The target is a DUF3224 domain-containing protein from Micromonosporaceae.

Target sequence: MTERATGTFTTAFEPLTSDDETIGRMRVRKTISGDLTGSGVAEMMSVGTAVEGSAGYVAIDRITGTLGGRQGSFVLQHFGLMARGQGTLTVSVVPDSGTGELTGLTGFFDIVNENGVHTYTFDYELS

Starting minibinder sequence: EEKELSEEQLEQFISFAKEYGEKYGVDYEDIKEFLEKNPNFSELAKALKEQSEDNPFFSELYFPLLFLRFQ

Modelled complex:
């Protein structure tokens, strides 16, 4: 059965060095509130292109905390593409990355910016 | 219509610029003025690209902006 968690998060950025200066690398730290409460640390890589608004990014994002009363950790993988200002972002649980009470976690994480607030909807299952 | 940075996104962008901009000779007032002139993602991205020819810190700012734009 699919369950749904909602809440908000904040982020802080830290630049990381890259051997290829055209590839941006950053560490992103998240503080997460709501049905998922905890913290996240992600490392991302991104590129822009010669065409304004066309870009790509990937990230690996480890979350530690409590989800619906269950304590553990899991990993999210981000895959984003933008084509001339039109973006898509898929954020998925890495298979078998769940620990503790989150063992067997699967799901998709959706991010929405409303009224200057980052909100999320996490649709998940435990097997 | 062009999306503008939210208040939260602006705060995060400014925080990054303040913390990491000093070593490139870019101060907080310059960042504020720059953001006032370029209130949406598209305009800001173009402006950062133009300024990066003179100061590589502006190319560094592009990547945090790109992250926020995907959010």
């Amino acid at each position: 059965m699919t369950e749904r968690a909602t809440g908000t998060f904040t982020t802080a950025f830290e630049p990381l060095t890259s051997d290829d200066e055209t590839i941006g690398r950053m560490r992103v730290r998240k503080t997460i509130s709501g049905d998922l409460t905890g913290s996240g640390v992600a490392e991302m890589m991104s590129v822009g292109t010669a065409v304004e608004g066309s870009a790509g990014y990937v990230a690996i994002d480890r979350i530690t905390g409590t989800l619906g009363g269950r304590q553990g950790s899991f990993v999210l993988q981000h895959f984003g593409l933008m084509a001339r200002g039109q973006g898509t972002l898929t954020v998925s649980v890495v298979p078998d990355s769940g620990t503790g009470e989150l063992t067997g976690l699967t799901g998709f994480f959706d991010i929405v910016n409303e009224n200057g607030v980052h909100t999320y909807t996490f649709d998940y299952e435990l097997s | 219509e062009e999306k503008e940075l939210s208040e939260e996104q602006l705060e995060q962008f400014i925080s990054f610029a303040k913390e990491y901009g000093e070593k490139y000779g870019v101060d907080y007032e310059d960042i504020k003025e720059f953001l006032e002139k370029n209130p949406n993602f598209s305009e800001l991205a173009k402006a950062l690209k133009e300024q990066s020819e003179d100061n590589p810190f502006f190319s560094e700012l592009y990547f945090p902006l790109l992250f926020l734009r995907f959010q």

All structures here are computed rather than measured, so read every effect on binding as a prediction.

The first mutant changes binder serine 6 to aspartate, phenylalanines 63 and 67 to tyrosine, and leucine 68 to proline. Ser6 only grazes target Gly116. In helix 4, Phe63 rests on target Ile23 and Gly24, Phe67 on Phe13, Met26, Val28 and Met44, and Leu68 on Phe13. Compared with the starting design, this produces much looser predicted binding. No reliable bound structure emerges. Proline may disrupt the helix, and a hydroxyl at 67 may suit its greasy surroundings poorly, but the effects can't be separated.

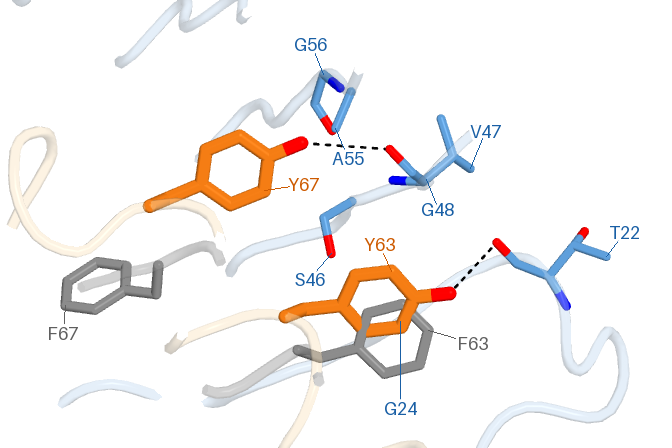
Binder phenylalanines 63 and 67 to tyrosine near target Gly24, Ser46 and Ala55, with old side chains gray, new ones orange and target residues blue. These views use one predicted model apiece and draw its polar contacts as dashes; the description keeps to bonds found in a majority of the models.

Next come asparagine 40 to arginine and serine 42 to asparagine. Binder Asn40 sits in a loop with no lasting target contact, while Ser42, in helix 3, hydrogen bonds to target Glu52. This variant is predicted to gain affinity and becomes the current lead. Neither new residue touches the target consistently, although binder Lys3 and Ser6 pick up hydrogen bonds to the backbone of target Asn113 and Asn115. The local contacts don't explain the gain.

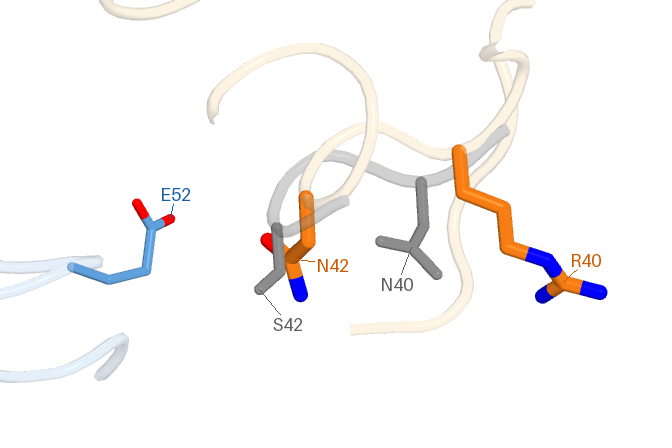
Binder serine 42 to asparagine and asparagine 40 to arginine, with target Glu52.

On that lead, take phenylalanine 16 to arginine, leucine 68 to lysine, arginine 69 to tryptophan and phenylalanine 70 to methionine. Phe16, in helix 1, lies against target Phe13 and Pro15, and Leu68 against Phe13. Arg69 forms a salt bridge with target Glu52, and Phe70 covers target Ala55 to Tyr57 and Gly80 to Met82. The predicted verdict is strongly unfavorable, and the binder has no dependable placement. Putting two charges against a nonpolar patch while removing a salt bridge and an aromatic ring offers several plausible causes.

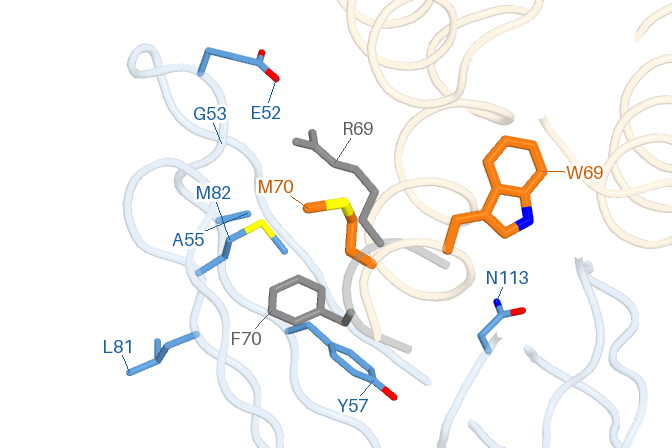
Binder phenylalanine 70 to methionine and arginine 69 to tryptophan, overlaid on the earlier pose near target Glu52, Tyr57 and Met82.

Another mutant combines glutamate 8 to leucine with phenylalanine 63 to leucine. Glu8, in helix 1, brushes target Thr10, Gly116 and Val117, and Phe63 lies over target Ile23 and Gly24. The pair leaves the modeled hold on the target far looser, with no trustworthy complex to inspect. A flat ring may suit the surface over the glycine better than a branched side chain, though Leu8 could also be responsible.

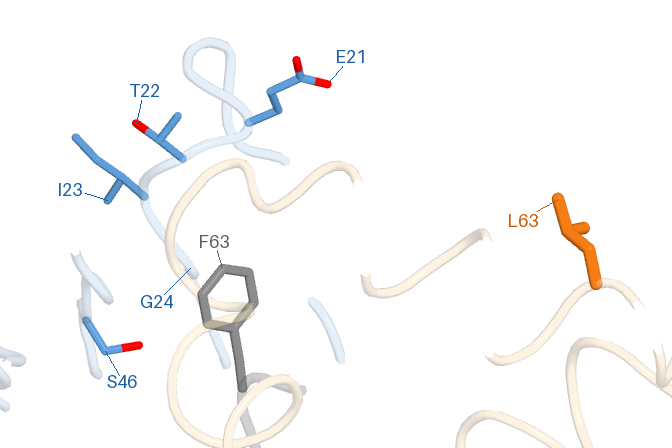
Binder phenylalanine 63 to leucine, overlaid on the earlier pose beside target Ile23, Gly24 and Ser46.

Now consider glutamine 12 to lysine, tyrosine 20 to aspartate, alanine 45 to asparagine and phenylalanine 63 to valine. Gln12 hydrogen bonds to the side chain and backbone of target Thr11, Tyr20 leans on target Glu14 and Pro15, and Phe63 covers target Ile23 and Gly24. Ala45 has no regular partner. The set greatly weakens predicted binding, and the binding mode is unresolved. Losing two rings, disturbing the Thr11 bonds and placing an acid near target Glu14 could all contribute.

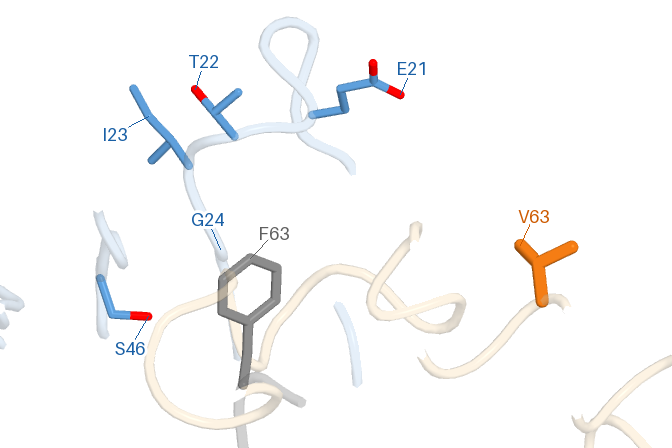
Binder phenylalanine 63 to valine, overlaid on the earlier pose near target Ile23, Gly24 and Ser46.

In helix 1, the next mutations are phenylalanine 16 to valine and tyrosine 20 to histidine. Phe16 touches target Phe13 and Pro15, and Tyr20 touches Glu14 and Pro15. The likely effect is that computed binding gets much weaker. Val16 keeps both partners, but His20 reaches only Pro15, and the hydrogen bonds from binder Lys3 and Ser6 disappear. The smaller side chains probably cover this target strand less fully.

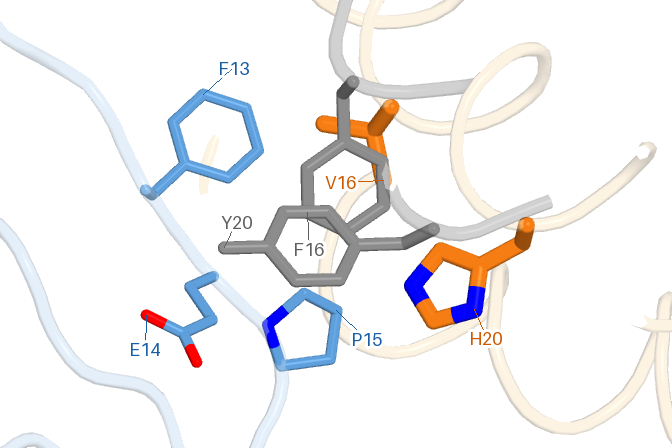
Binder phenylalanine 16 to valine and tyrosine 20 to histidine, facing target Phe13, Glu14 and Pro15.

Proline 64 to isoleucine is a single mutation in helix 4, where the proline contacts target Phe13 and Met26. Against the current lead, it produces much tighter predicted binding and is carried forward. Ile64 keeps the same partners, while binder Phe16 and Glu60 now reach target Met26, and binder Phe67 trades Met26 for Thr11. Isoleucine restores the backbone NH that proline lacks and offers a larger hydrophobic side chain, so it plausibly steadies the helix and fills the patch better.

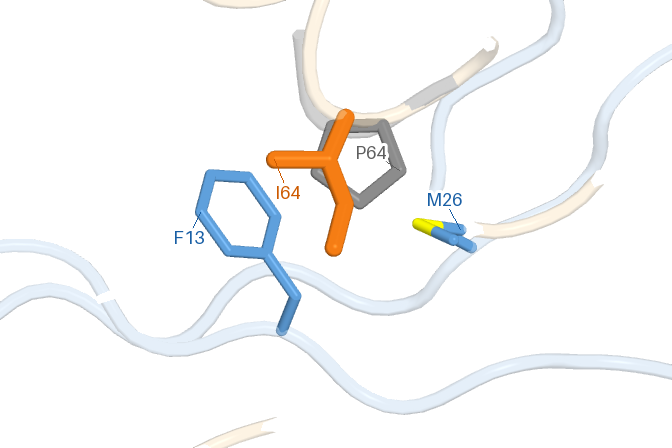
Binder proline 64 to isoleucine, against target Phe13 and Met26.

With Ile64 in place, the next mutant has glutamine 9 to proline and phenylalanine 70 to glutamine. Gln9, in helix 1, touches target Gly116, and Phe70 spans target Ala55 to Tyr57 and Gly80 to Met82. This variant is expected to lose a great deal of affinity. Pro9 makes no lasting contact. Gln70 still meets target Tyr57 and Met82 and hydrogen bonds to the backbone of Leu81 and Thr88, but covers less surface. Those bonds may be a poor exchange for the ring, and the proline may also distort helix 1.

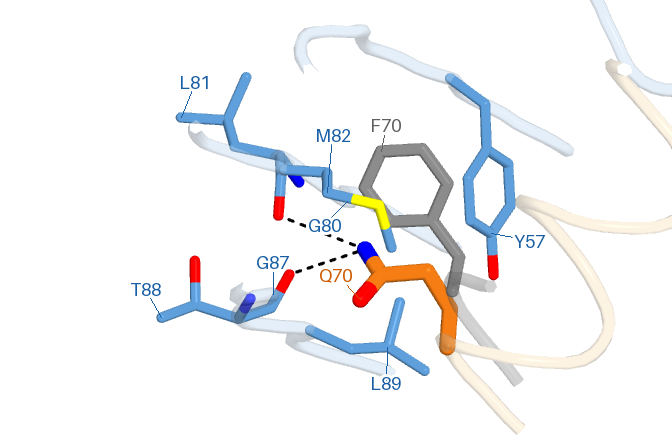
Binder phenylalanine 70 to glutamine, among target Tyr57, Leu81, Met82 and Thr88.

Phenylalanine 16 to tryptophan alters only the ring that now contacts target Phe13, Pro15 and Met26. Here the computed verdict is strongly unfavorable. Trp16 keeps Phe13 and Pro15 but misses Met26, as does binder Glu60, and binder Tyr20 lets go of target Glu14. Since the valine-containing mutant also fared poorly, this site seems to need a particular shape, which the larger indole may not match.

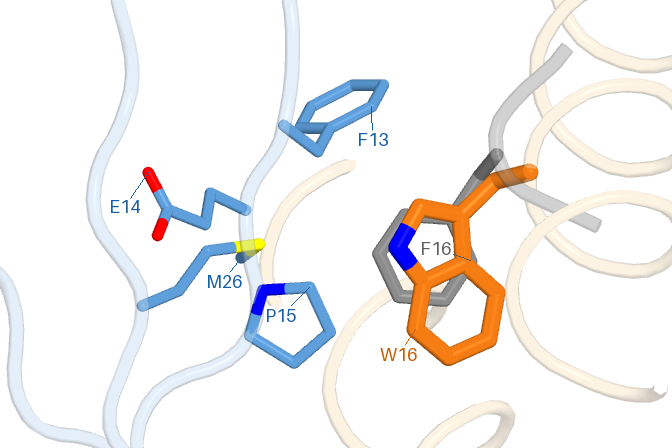
Binder phenylalanine 16 to tryptophan, beside target Phe13, Glu14, Pro15 and Met26.

The following mutant carries alanine 45 to glycine, glutamate 60 to tyrosine, phenylalanine 63 to histidine and leucine 66 to isoleucine. Ala45 skims target Glu52. Along helix 4, Glu60 touches target Pro15 and Met26, Phe63 touches Ile23 and Gly24, and Leu66 touches Val47 and Ala55. Together they leave the predicted hold tighter, and all four enter the current lead.

Tyr60 keeps the glutamate's partners and adds a hydrogen bond to the backbone of target Leu16. His63 stays over target Gly24 and hydrogen bonds to its backbone and to Ser46. Ile66 extends its packing to Ser46, Gly45 remains marginal, and binder Lys49 gains a salt bridge to target Glu52. Rings that both pack and hydrogen bond seem well suited to this partly polar surface, though no single mutation can take the credit.

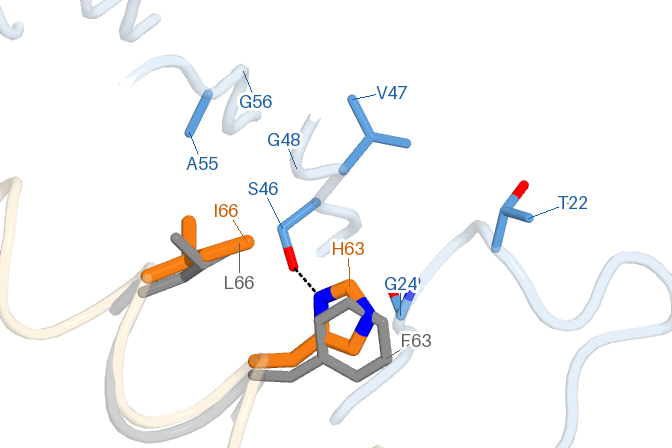
Binder phenylalanine 63 to histidine and leucine 66 to isoleucine, near target Gly24, Ser46, Val47 and Ala55.

Next are glutamate 8 to glycine and lysine 46 to arginine. Glu8 rests on target Gly116, and Lys46, in helix 3, on target Glu52. The pair has essentially no effect on predicted binding, so the lead stays. Gly8 hardly reaches the target. Arg46 forms a salt bridge to Glu52, but binder Lys49 and Arg69 lose theirs, which suggests that these basic residues compete for one carboxylate.

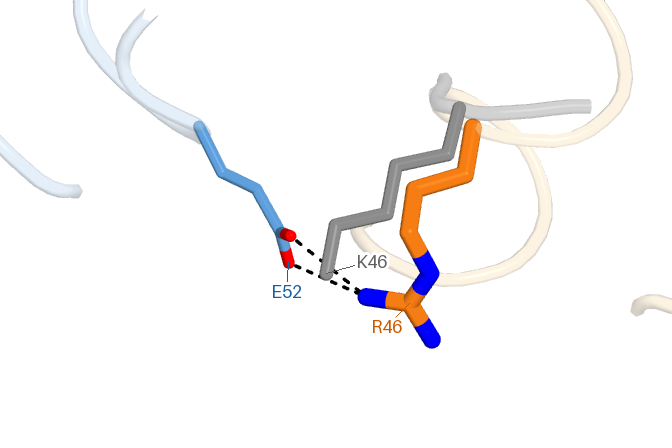
Binder lysine 46 to arginine, next to target Glu52.

Asparagine 42 to aspartate changes another binder residue lying against target Glu52. The expected effect is that binding gets neither appreciably stronger nor weaker, and Asn42 is retained. Asp42 makes only glancing contact with Glu52, the Lys49 salt bridge goes, and binder Ile66 loses target Val47. Like charges should repel, but this position may be peripheral enough to accommodate that.

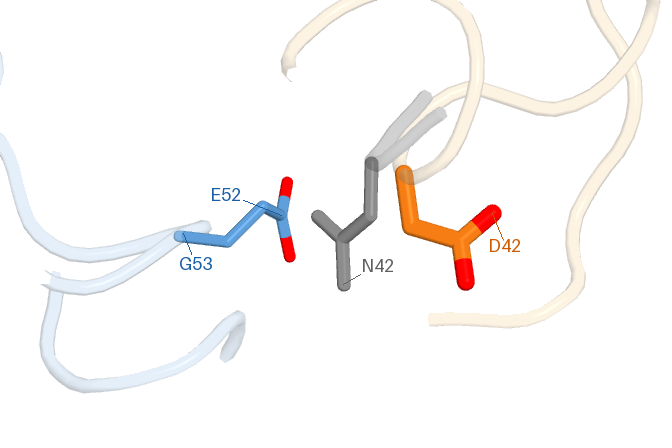
Binder asparagine 42 to aspartate, near target Glu52 and Gly53.

Back in helix 1, take phenylalanine 16 to methionine and tyrosine 20 to glutamate. Phe16 now covers target Phe13, Glu14, Pro15 and Met26, with Tyr20 alongside on Glu14 and Pro15. Relative to the current lead, this produces far looser modeled binding. Met16 keeps only Phe13, Glu20 scarcely meets Pro15, and binder Tyr60 loses its bond to target Leu16. Flexible chains apparently can't replace the two broad rings, and Glu20 may also be repelled by target Glu14.

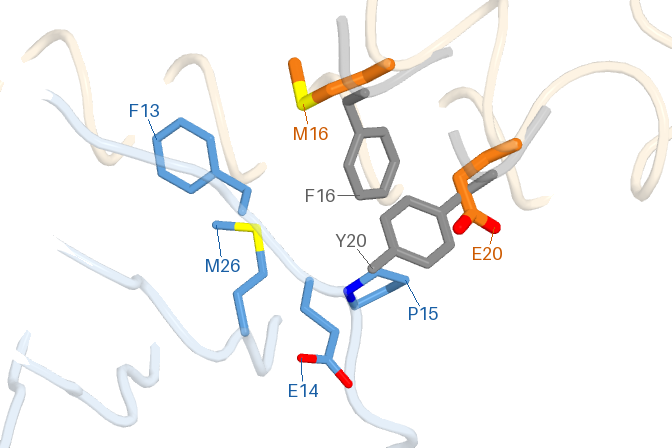
Binder phenylalanine 16 to methionine and tyrosine 20 to glutamate, opposite target Phe13, Glu14, Pro15 and Met26.

Another mutant pairs isoleucine 66 to leucine with phenylalanine 70 to glutamine. Ile66 contacts target Ser46, Val47 and Ala55, while Phe70 contacts Ala55, Tyr57 and Gly80 to Met82. This variant is predicted to lose affinity. Leu66 keeps only Ala55, Gln70 touches Gly56, Tyr57 and Met82, and binder Gln71 loses its hydrogen bond to target His78. Thinner packing at both positions is a reasonable explanation.

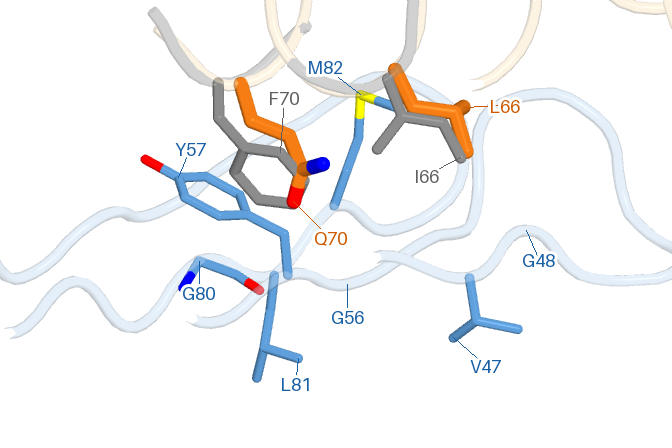
Binder phenylalanine 70 to glutamine and isoleucine 66 to leucine, near target Val47, Tyr57 and Met82.

Now combine serine 6 to lysine, phenylalanine 16 to valine, asparagine 42 to tyrosine and arginine 69 to methionine. Ser6 touches target Asn115, Phe16 covers target Phe13 to Pro15 and Met26, and Asn42 touches target Glu52. Arg69 pairs with Glu52 and leans on target Met82. The predicted verdict is heavily unfavorable. Lys6 adds contact with target Gly116 and Tyr42 with Gly53, but Met69 cannot form the salt bridge, Val16 keeps only Phe13, and binder Tyr60 loses target Leu16 and Met26. Extra contacts at the rim probably can't offset these losses.

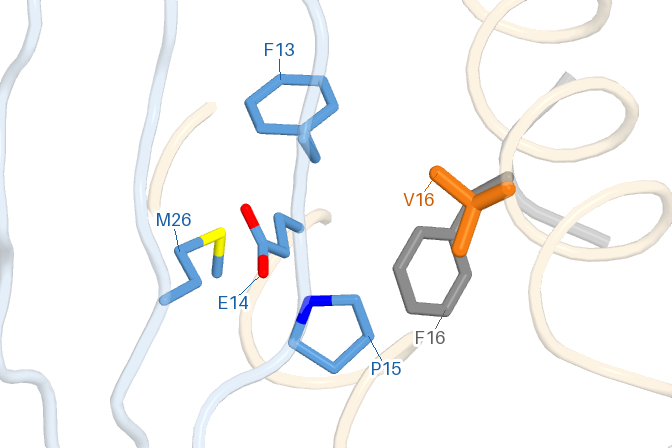
Binder phenylalanine 16 to valine, with target Phe13, Glu14, Pro15 and Met26.

The next set is asparagine 42 to histidine, isoleucine 66 to threonine, phenylalanine 70 to glutamine and glutamine 71 to asparagine. Asn42 meets target Glu52, Ile66 meets Ser46, Val47 and Ala55, and Phe70 lies between the Tyr57 and Met82 strands. The C-terminal Gln71 hydrogen bonds to target Tyr57 and His78 and rests on Leu89, Ile111 and His118. These mutations leave the computed hold much looser. His42 gains a hydrogen bond to Glu52 and Gln70 one to the target Leu81 backbone, but Thr66 only grazes Ala55, and the shorter Asn71 no longer reaches His78 or Leu89. Again, new polar bonds don't appear to repay lost packing.

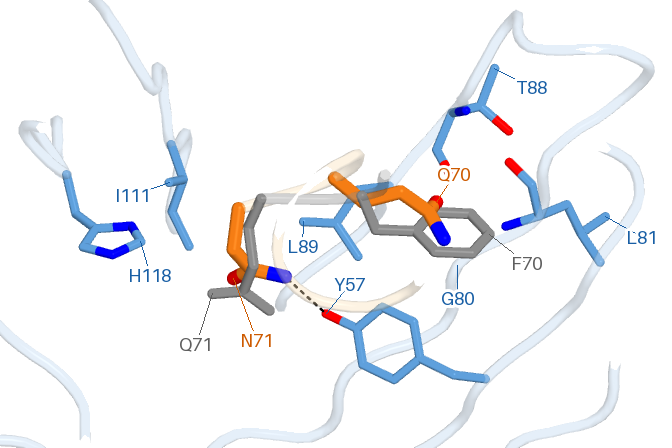
Binder glutamine 71 to asparagine and phenylalanine 70 to glutamine, among target Tyr57, Leu81, Ile111 and His118.

Then come glutamate 8 to glycine and phenylalanine 70 to isoleucine. Glu8 touches target Gly116, and Phe70 covers target Ala55, Tyr57 and Gly80 to Met82. The pair weakens predicted binding. Gly8 has no consistent contact. Ile70 keeps most of the ring's partners and trades Ala55 for Gly56 and Leu89, but binder His63 loses its bond to target Gly24 and Ile66 loses Ser46. Gly8 was tolerated alongside Arg46, so suspicion falls on position 70, where hydrophobicity without a flat ring may not suffice.

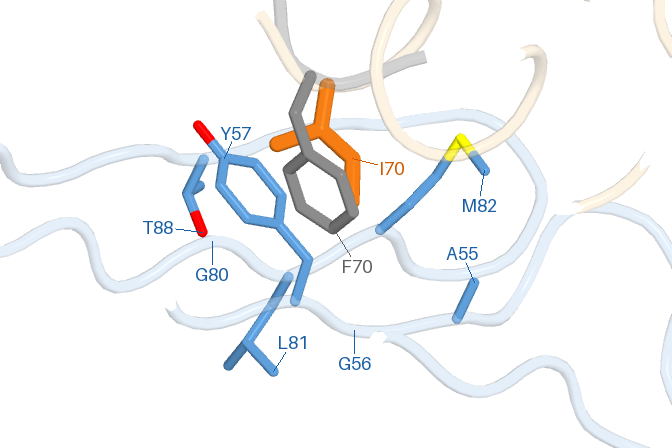
Binder phenylalanine 70 to isoleucine, against target Ala55, Tyr57, Gly80 and Met82.

The best design overall carries Arg40, Asn42, Gly45, Tyr60, His63, Ile64 and Ile66. It has a confidently modeled interface and is predicted to bind far better than the starting design.

Final sequence: EEKELSEEQLEQFISFAKEYGEKYGVDYEDIKEFLEKNPRFNELGKALKEQSEDNPFFSYLYHILIFLRFQ

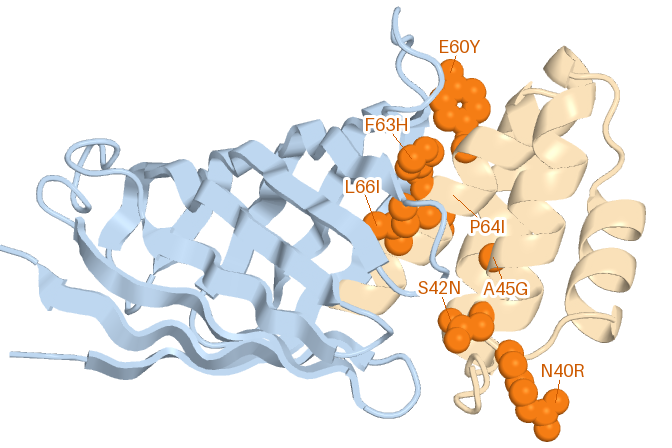
The whole final complex, with the target pale blue, the binder pale orange and side chains that differ from the start as orange spheres.

The predictions favor a binder that lays helices 1 and 4 across the target's strands with closely fitted side chains. Around target Phe13, Pro15 and Met26, they favor phenylalanine at binder position 16 and isoleucine over proline at 64, the two preferences supported by single mutations. Tyr20 and Phe67 extend that packing, and Gln12 hydrogen bonds to target Thr11. Toward target Ala55, Tyr57 and Met82, the models prefer Ile66 and Phe70, followed by Gln71, which is long enough to reach target His78. Where target backbone is accessible at Leu16 and Gly24, the hydrogen-bonding rings of Tyr60 and His63 fit well, though they were only tested as part of a group.

Target Glu52 is already served by binder Lys49 and Arg69, and positions 8, 42 and 46 look comparatively forgiving. The predictions argue against resizing Phe16 and, on the less certain evidence of combined mutations, against replacing Phe70, putting acids at 20, using aliphatic residues at 63, or introducing proline into the contacting helices.